A tryptophan sits in a surface loop of the bacterial abasic site processing protein, at the site where a 92-residue minibinder is modelled to lay two helices. All structures and binding outcomes here are computed, and none has been measured in an experiment.

Target sequence: MCGRYSLGVSPEDLQDFFDLDRIPDSVPRYNIAPSTPVVAIRAIAGLRRADPLRWGLIPHWAKEARSGYSMINARAETVAIKPAFRDAFRRRRCLIPADGFYEWQARPGSRVKQPYFISRADGAPLAMAGLWERWRDPSGDVIESCAVIVTSANPLLRPIHDRMPVLLDPEQFEAWLDPSNGDTESLQGLLRPYPAEYLKAEPVSRSVNDPRHDDAALRDPQSDSESE

Starting binder, the first working design: GRIARLEKLNEIAYSILKRKMAGFMAEIAELQDQIDDVYEYGPPESKATQLLLAFLKRRKKNAEEEADRVEDIFYEILSALYDELQEEYAKQ

Backbone model:
């Protein structure tokens, strides 16, 4: 399960990299967890907008917003057919920017897992493929929510964890974001593991385990305060 | 009427799904804790450790797959109920 990431990219750099219609109202967050608002990019009226969406997709037909319906990941292999995701895959796609994501490696001889930070080797932002939904409860409250699409691990990730987010390149953003693009076979073809040679994976301090920790040093390999 | 019956059916289906998923999540969590115990205490080179991990991981995978199948069935039911209720409300 891919359930933690970092977005330390400045609002100005987000606007530039994603060609957003305006500078987003975002702040750096280095330990983003499920059930919180996250930056999600959608095409609305031909323009790319960054909006806060709850991480934990709530299907539009759900009775309650709570735990039985809230999904943080959608599996690439079944996203086009699963009742929870198939309509969003056809009509409500998004990009979820990150500078990297965390995965935990189980190790023999320990109950405690080793976290790794995975990022682009060239330092550029990541664009995770996502789905979004708009849910309205009986009282009229509206929640917009999203899920990250996940696929099988590439060779870099495989020793760490068996899944990874689907990562898209800028050349793919237009086709992915266009809500009128009904070519679901072509879109499904984008949901492949990202090539390992463009990523790096570095062990990081177990300080990241507590989601209340939110500082840039969480991404540092072997931070000075947590050398183990 | 039909609206009231569909609303009640929606409550019933949701209640069944919620109870079923809570049961699967509890089973999966217990299996994961057992896997963690084997990682902590089992000698990594031991054949017994490897066989027990394979057994527990298979059972966890089977529980996850069953939870997924149940969830899919009920999501089809709940989405269909949503559509039928919207059609009935539009007739009002």
């Amino acid at each position: 399960m891919c359930g933690r990431y970092s977005l330390g990219v400045s609002p100005e750099d987000l606007q530039d990299f994603f060609d957003l219609d305006r500078i987003p109202d975002s702040v750096p967050r280095y330990n983003i967890a499920p059930s919180t608002p996250v930056v999600a990019i959608r095409a609305i009226a031909g323009l790319r907008r960054a909006d806060p969406l709850r991480w934990g997709l709530i299907p539009h037909w759900a009775k309650e917003a709570r735990s039985g319906y809230s999904m943080i990941n959608a599996r690439a292999e079944t996203v086009a057919i699963k009742p929870a995701f198939r309509d969003a895959f056809r009509r409500r796609r998004c990009l979820i920017p990150a500078d990297g994501f965390y995965e935990w490696q189980a190790r023999p001889g320990s109950r405690v897992k080793q976290p790794y930070f995975i990022s682009r080797a060239d330092g550029a932002p990541l664009a995770m493929a996502g789905l979004w939904e708009r849910w309205r409860d009986p009282s009229g409250d509206v929640i917009e929510s999203c899920a990250v699409i996940v696929t099988s691990a590439n060779p870099l990730l495989r020793p760490i964890h068996d899944r990874m987010p689907v990562l898209l390149d800028p050349e793919q953003f237009e086709a992915w974001l266009d809500p009128s693009n009904g070519d679901t076979e072509s879109l499904q073809g984008l949901l492949r593991p990202y090539p390992a040679e463009y990523l790096k994976a570095e062990p990081v301090s177990r300080s990241v385990n507590d989601p209340r920790h939110d500082d840039a040093a969480l991404r540092d390999p072997q931070s000075d305060s947590e050398s183990e | 009427g039909r609206i009231a019956r569909l609303e009640k059916l929606n409550e019933i289906a949701y209640s069944i799904l919620k109870r079923k998923m809570a049961g699967f999540m509890a089973e999966i969590a217990e299996l994961q804790d057992q896997i963690d115990d084997v990682y902590e205490y089992g000698p990594p080179e031991s054949k017994a450790t490897q066989l027990l991990l394979a057994f527990l991981k298979r059972r966890k995978k089977n529980a996850e797959e069953e939870a997924d199948r149940v969830e899919d069935i009920f999501y089809e039911i709940l989405s269909a109920l949503y559509d039928e209720l919207q059609e009935e409300y539009a007739k009002q």

What does E11D do in the binder's first helix, where E11 only grazes the target's K63? Predicted binding is essentially unchanged, and the start remains the working design. The shorter aspartate forms a salt bridge with K63, but contacts with target G109 and R111 are lost elsewhere, perhaps offsetting it.

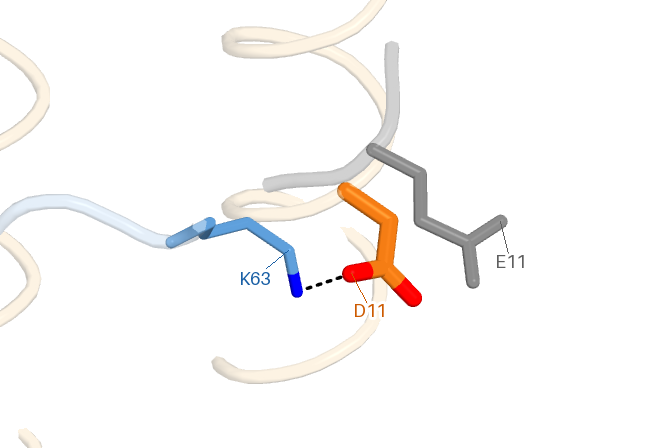
E11D beside target K63, with the old side chain gray, the new one orange and the target blue. The close-ups each come from a single predicted structure, whose polar contacts are dashed; a bond that most other predictions lack is treated as absent in the text.

How does D33W/L78V fare, given that binder D33 forms a salt bridge with target R111 and binder L78 rests against target W61? The pair is predicted to be tolerated, but is not kept. The new tryptophan hardly reaches R111, while valine still meets W61, suggesting that this bridge is dispensable and a smaller aliphatic residue suffices at 78.

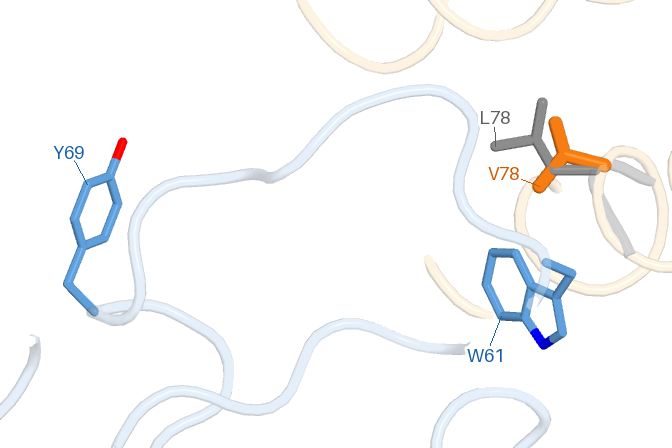
L78V with target W61 and Y69.

In the second helix, binder E76 lies against target P83 and pairs with target R86, so what follows from E76L? Predicted binding is improved, and this becomes the working design. Leucine gives up the salt bridge but stays on P83, whose nonpolar ring may prefer a hydrocarbon neighbour. Among other shifts, binder Y14 and L17 now reach target W61.

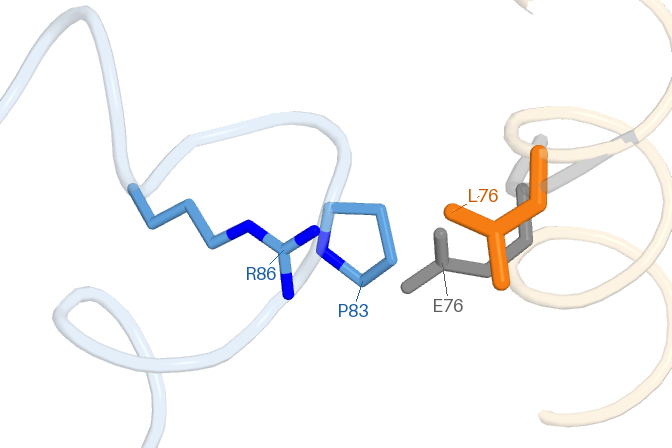
E76L with target P83 and R86.

What about Y39A/L76Y, which replaces that leucine along with a tyrosine that touches target A106 and shares a backbone hydrogen bond with target G109? This variant is far inferior by the score, and cannot be placed reliably on the target. Lost packing at 39 or excess bulk at 76 could be responsible.

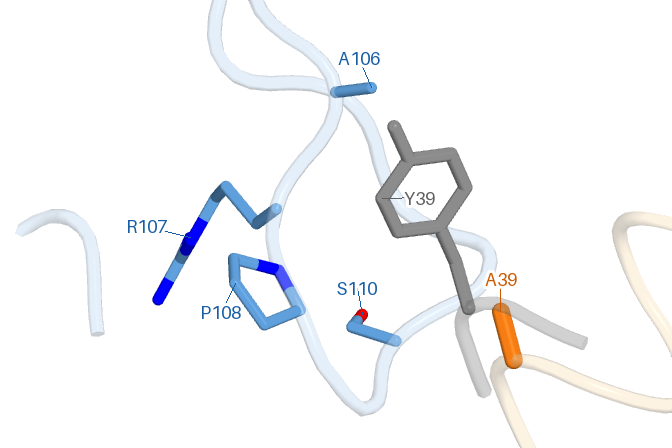
Y39A with target A106, R107, P108 and S110.

Binder D72 pairs with target K82 and touches P83, while binder L78 meets target W61; what happens when D72W/L78F makes both aromatic? Predicted binding is sharply reduced, with no dependable arrangement of the complex. A broken charge pair and crowding by either ring are plausible causes that this trial cannot separate.

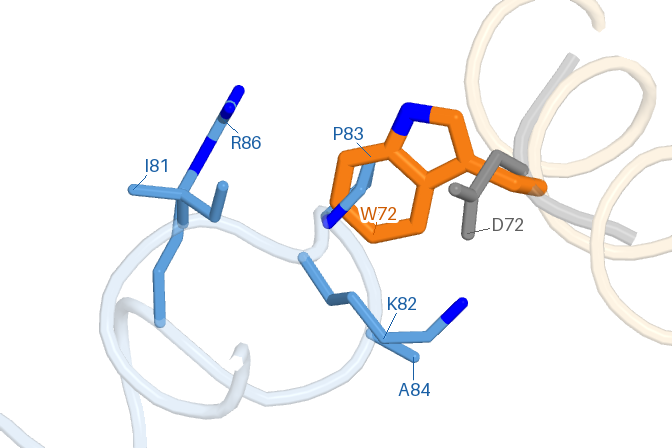
D72W overlaid on the working design's pose, near target K82, P83 and R86.

What comes of M25Q/E71F, where binder M25 has no lasting target contact and binder E71 leans on and hydrogen-bonds to target Y69? The pair is predicted to be strongly advantageous, and both substitutions enter the working design. Phenylalanine nestles among target W61, Y69 and M71, while Q25 still has no steady partner. Filling this hydrophobic patch is the likelier explanation, though neither substitution is tested alone.

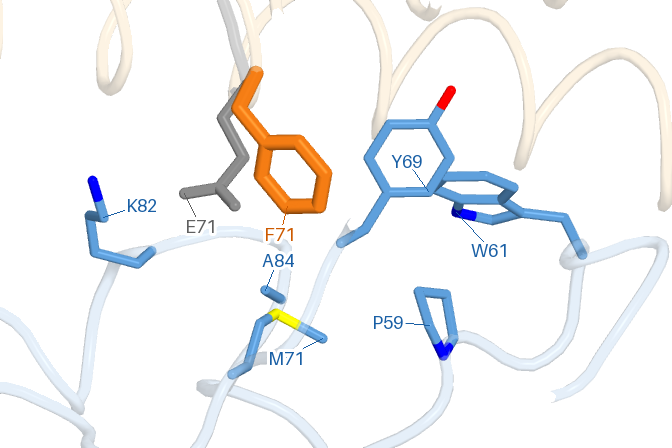
E71F with target residues including W61, Y69 and M71.

Does K18L matter, when binder K18 hydrogen-bonds to target Y69 through its backbone? It leaves predicted binding about the same and is not carried forward. Leucine lies against the Y69 ring instead, possibly trading one modest interaction for another.

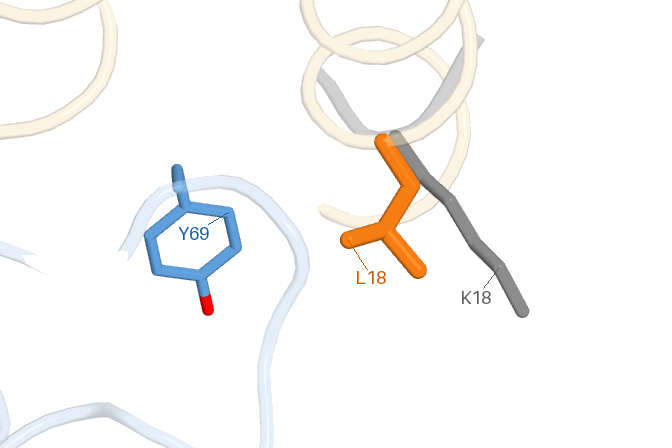
K18L beside target Y69.

Binder Y14 touches target W61, K63 and Y69 and hydrogen-bonds to the K63 backbone, and binder Y82 covers target H60 and W61; how does Y14Q/Y82S compare? It is predicted to be severely damaging, and the binder's position becomes uncertain. Smaller polar side chains probably cannot replace the broad surfaces of two rings around W61, although each one's share is unknown.

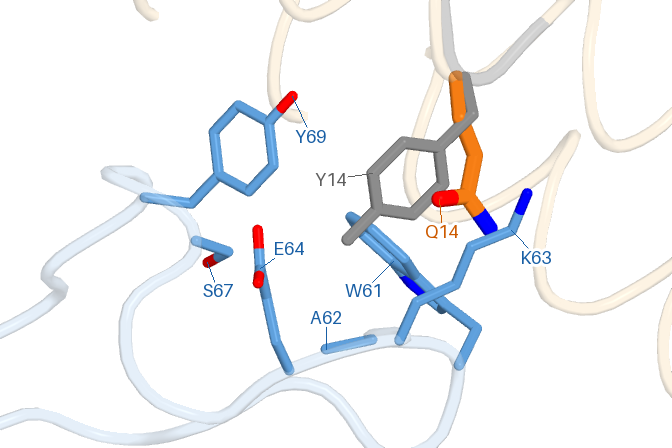
Y14Q overlaid on the working design's pose, near target W61, K63 and Y69.

What is the effect of E40R, which reverses the charge of a binder glutamate that lies along target R111 and forms a salt bridge with it? Predicted binding is greatly reduced, and no trustworthy complex emerges. Arginine would put a positive charge beside R111, so repulsion is a likely cause.

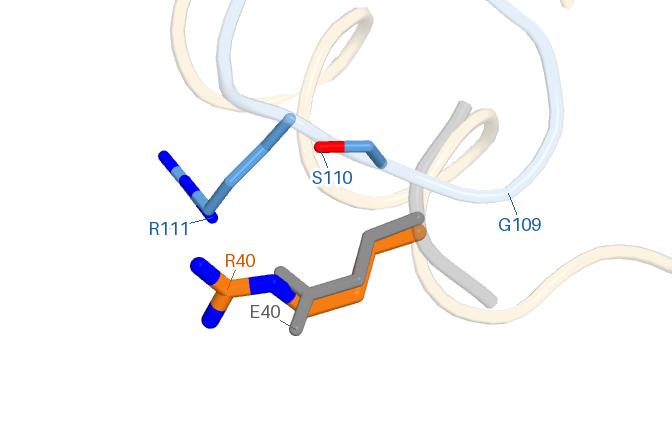
E40R overlaid on the working design's pose, near target G109, S110 and R111.

How does the binder respond to L78H/Y82I, which alters the leucine on target W61 and the tyrosine on target H60 and W61? The result is much inferior by the score, with no clear docking position. A polar ring at 78 may suit the tryptophan poorly, or isoleucine may cover too little of the loop.

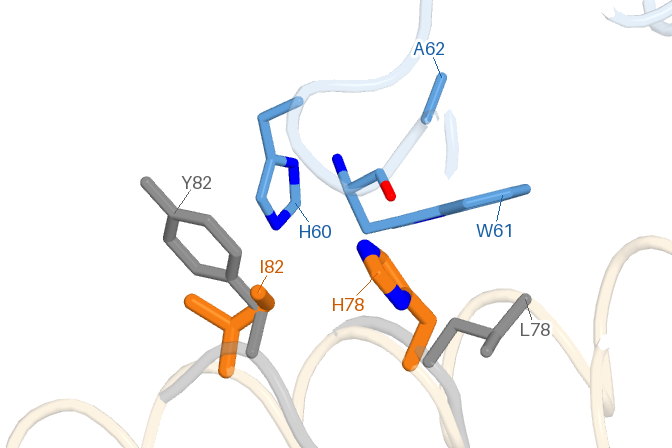
L78H/Y82I overlaid on the working design's pose, near target H60, W61 and A62.

Binder Y75 spans target P59, H60, W61, P83 and A84, so what does exchanging its ring through Y75H do? Predicted binding is reduced, and tyrosine stays. Histidine hydrogen-bonds to W61 and holds on to P83 and A84, but no longer packs against P59, H60 or W61. The larger ring seems better able to join the two loops.

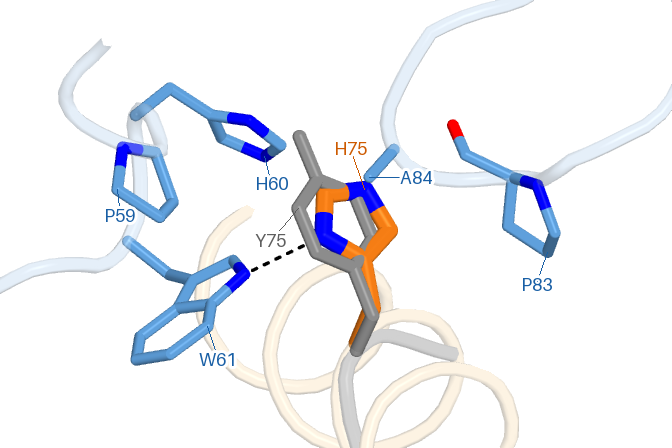
Y75H with target P59, H60, W61, P83 and A84.

And Y14M, which puts a flexible nonpolar chain where binder Y14 meets target W61, K63 and Y69? This substitution alone is predicted to be highly damaging, leaving no reliable placement. Hydrophobicity is apparently not enough, as methionine lacks both the flat ring and a hydroxyl to offer the K63 backbone.

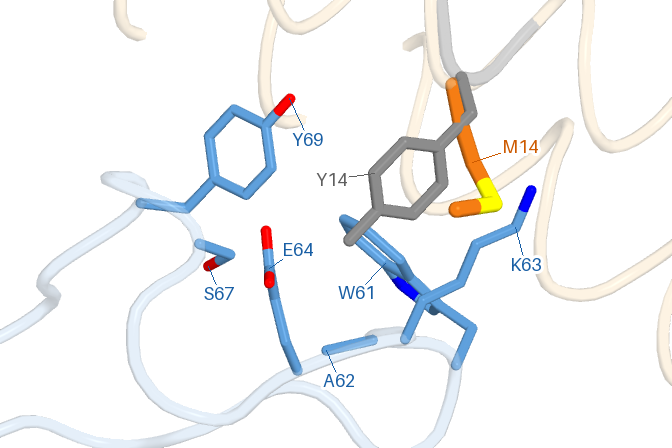
Y14M overlaid on the working design's pose, near target W61, K63 and Y69.

What does K18T/Y39W bring, when binder K18 and Y39 make backbone hydrogen bonds to target Y69 and G109 respectively, and Y39 also touches target A106? The variant is about level by the score, so the working design stands. Both bonds survive, threonine adds another to Y69, and tryptophan extends onto target R107 and P108. Extra contacts evidently need not improve predicted binding.

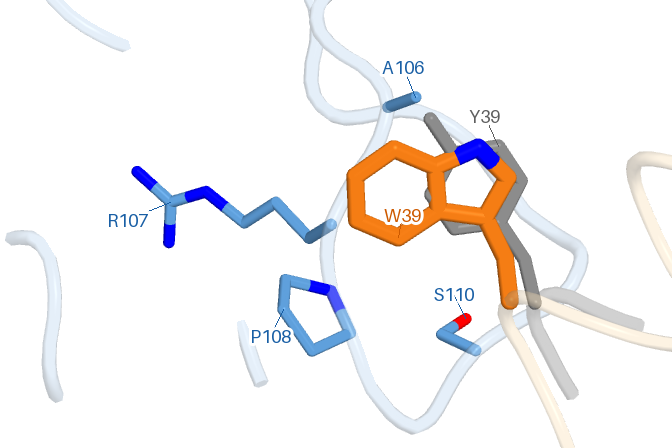
Y39W with target A106, R107, P108 and S110.

In the binder's loop, P44 rests on target P108; what does P44V change? It is predicted to be tolerated, without being adopted. Valine makes the same contact, which suggests that proline's rigidity is not required here.

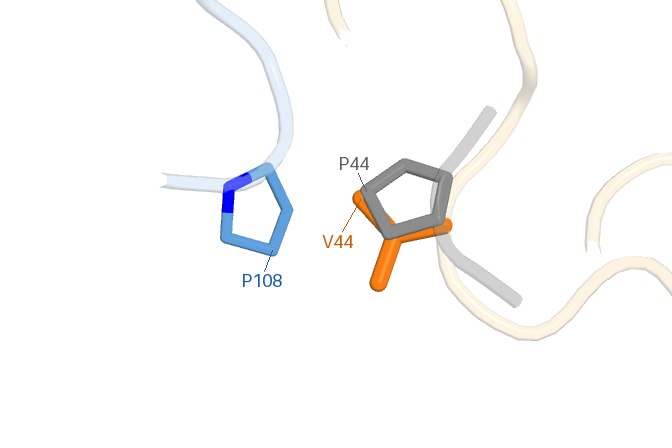
P44V beside target P108.

What if L78Y alone replaces the binder leucine next to target W61? Predicted binding is steeply reduced, and the complex cannot be modelled with confidence. Since valine is accommodated here while every variant with a ring at 78 fares badly, the space probably suits only a compact aliphatic side chain.

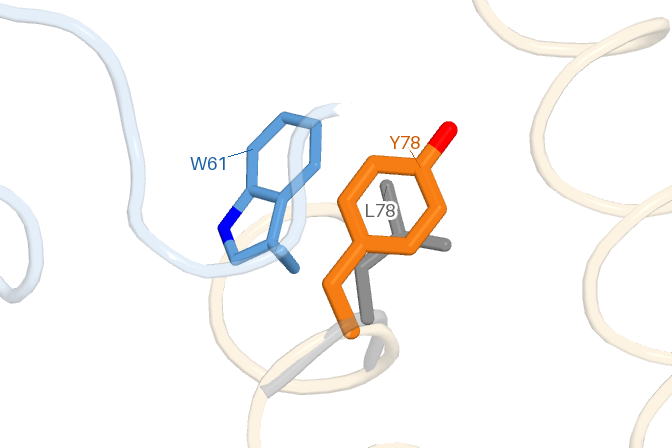
L78Y overlaid on the working design's pose, beside target W61.

Where does L76R/Y82F lead, with binder L76 sitting on target P83 and binder Y82 on target H60 and W61? It is far inferior by the score. Both new residues keep those partners, but binder Y14 loses its hydrogen bond, and binder Y39 and P44 slip off target A106 and P108. The local contacts do not explain the drop; a positive charge near target R86 or the missing hydroxyl might contribute.

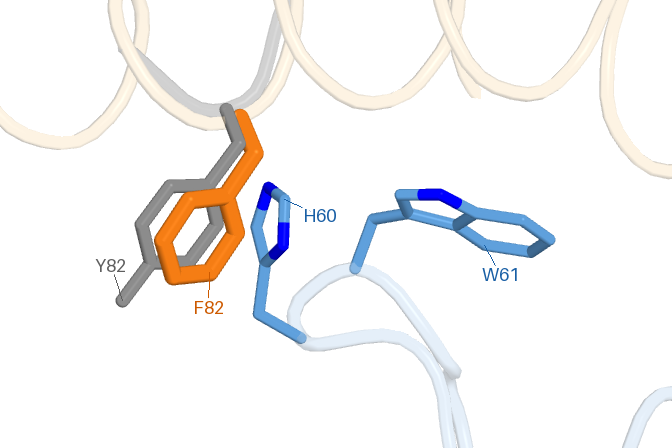
Y82F with target H60 and W61.

What happens when Y39R gives a charge to the binder position that contacts target A106 and G109? Predicted binding is practically unchanged, and the working design keeps tyrosine. Arginine preserves the packing and the backbone hydrogen bond, so several long side chains appear to serve. Binder E40 gains contact with target S110 and loses its bridge to R111, hinting that E40R suffers from more than a missing bridge.

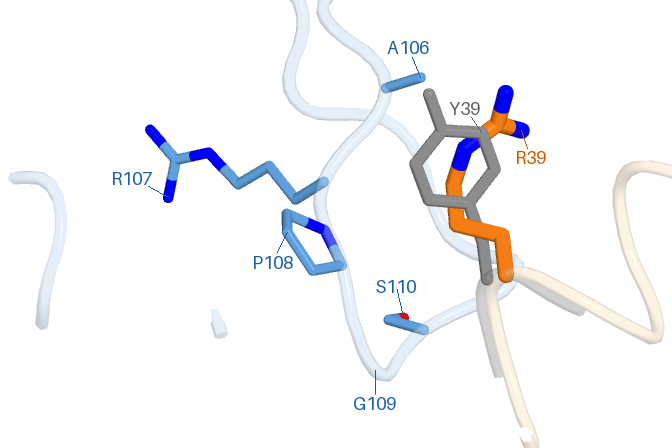
Y39R with the target loop from A106 to S110.

How does N10R/Y75H behave, changing a binder asparagine that just brushes target K63 and the tyrosine between the target's W61 and P83 loops? The combination is predicted to be very damaging. The binder shifts position, neither new residue holds a steady contact, and links to target K63 and R111 are lost. Y75H alone costs less, so N10R probably adds to the harm.

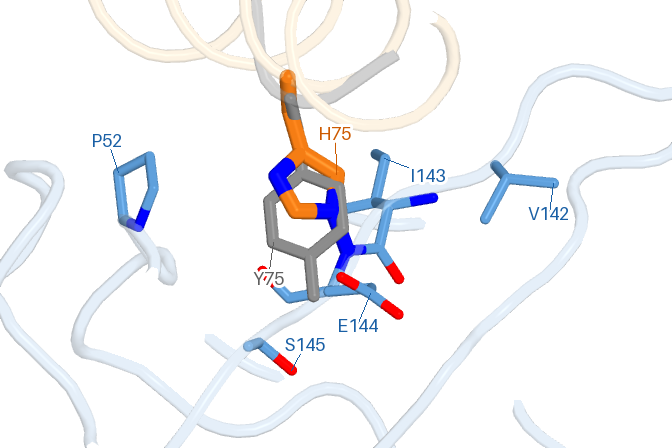
Y75H with the earlier binder overlaid on the variant's pose, near target P52 and V142 to S145.

The best design of the series carries M25Q/E71F/E76L. It is far superior to the start by the score, and its interface is predicted with confidence.

Final sequence: GRIARLEKLNEIAYSILKRKMAGFQAEIAELQDQIDDVYEYGPPESKATQLLLAFLKRRKKNAEEEADRVFDIFYLILSALYDELQEEYAKQ

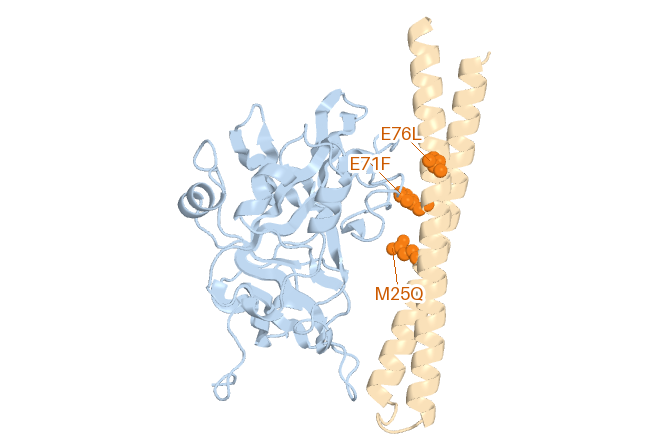
The final complex, with the target pale blue, the binder pale orange and side chains that differ from the start as orange spheres.

The predictions favor a binder that surrounds the target's W61 with well-fitted aromatic and aliphatic side chains: tyrosines at 14 and 75, a compact leucine or valine at 78 and, on the evidence of paired substitutions, phenylalanine at 71 and tyrosine at 82. Leucine at 76 suits target P83 better than glutamate does. Acidic residues are favored at binder position 40, facing target R111, and less certainly at 72, facing target K82.

Binder positions 11, 18, 33 and 44 are more forgiving, as is 39 when its side chain stays long. The changes to avoid for predicted binding are a ring at 78, a positive charge at 40, loss of the tyrosine at 14 and histidine at 75.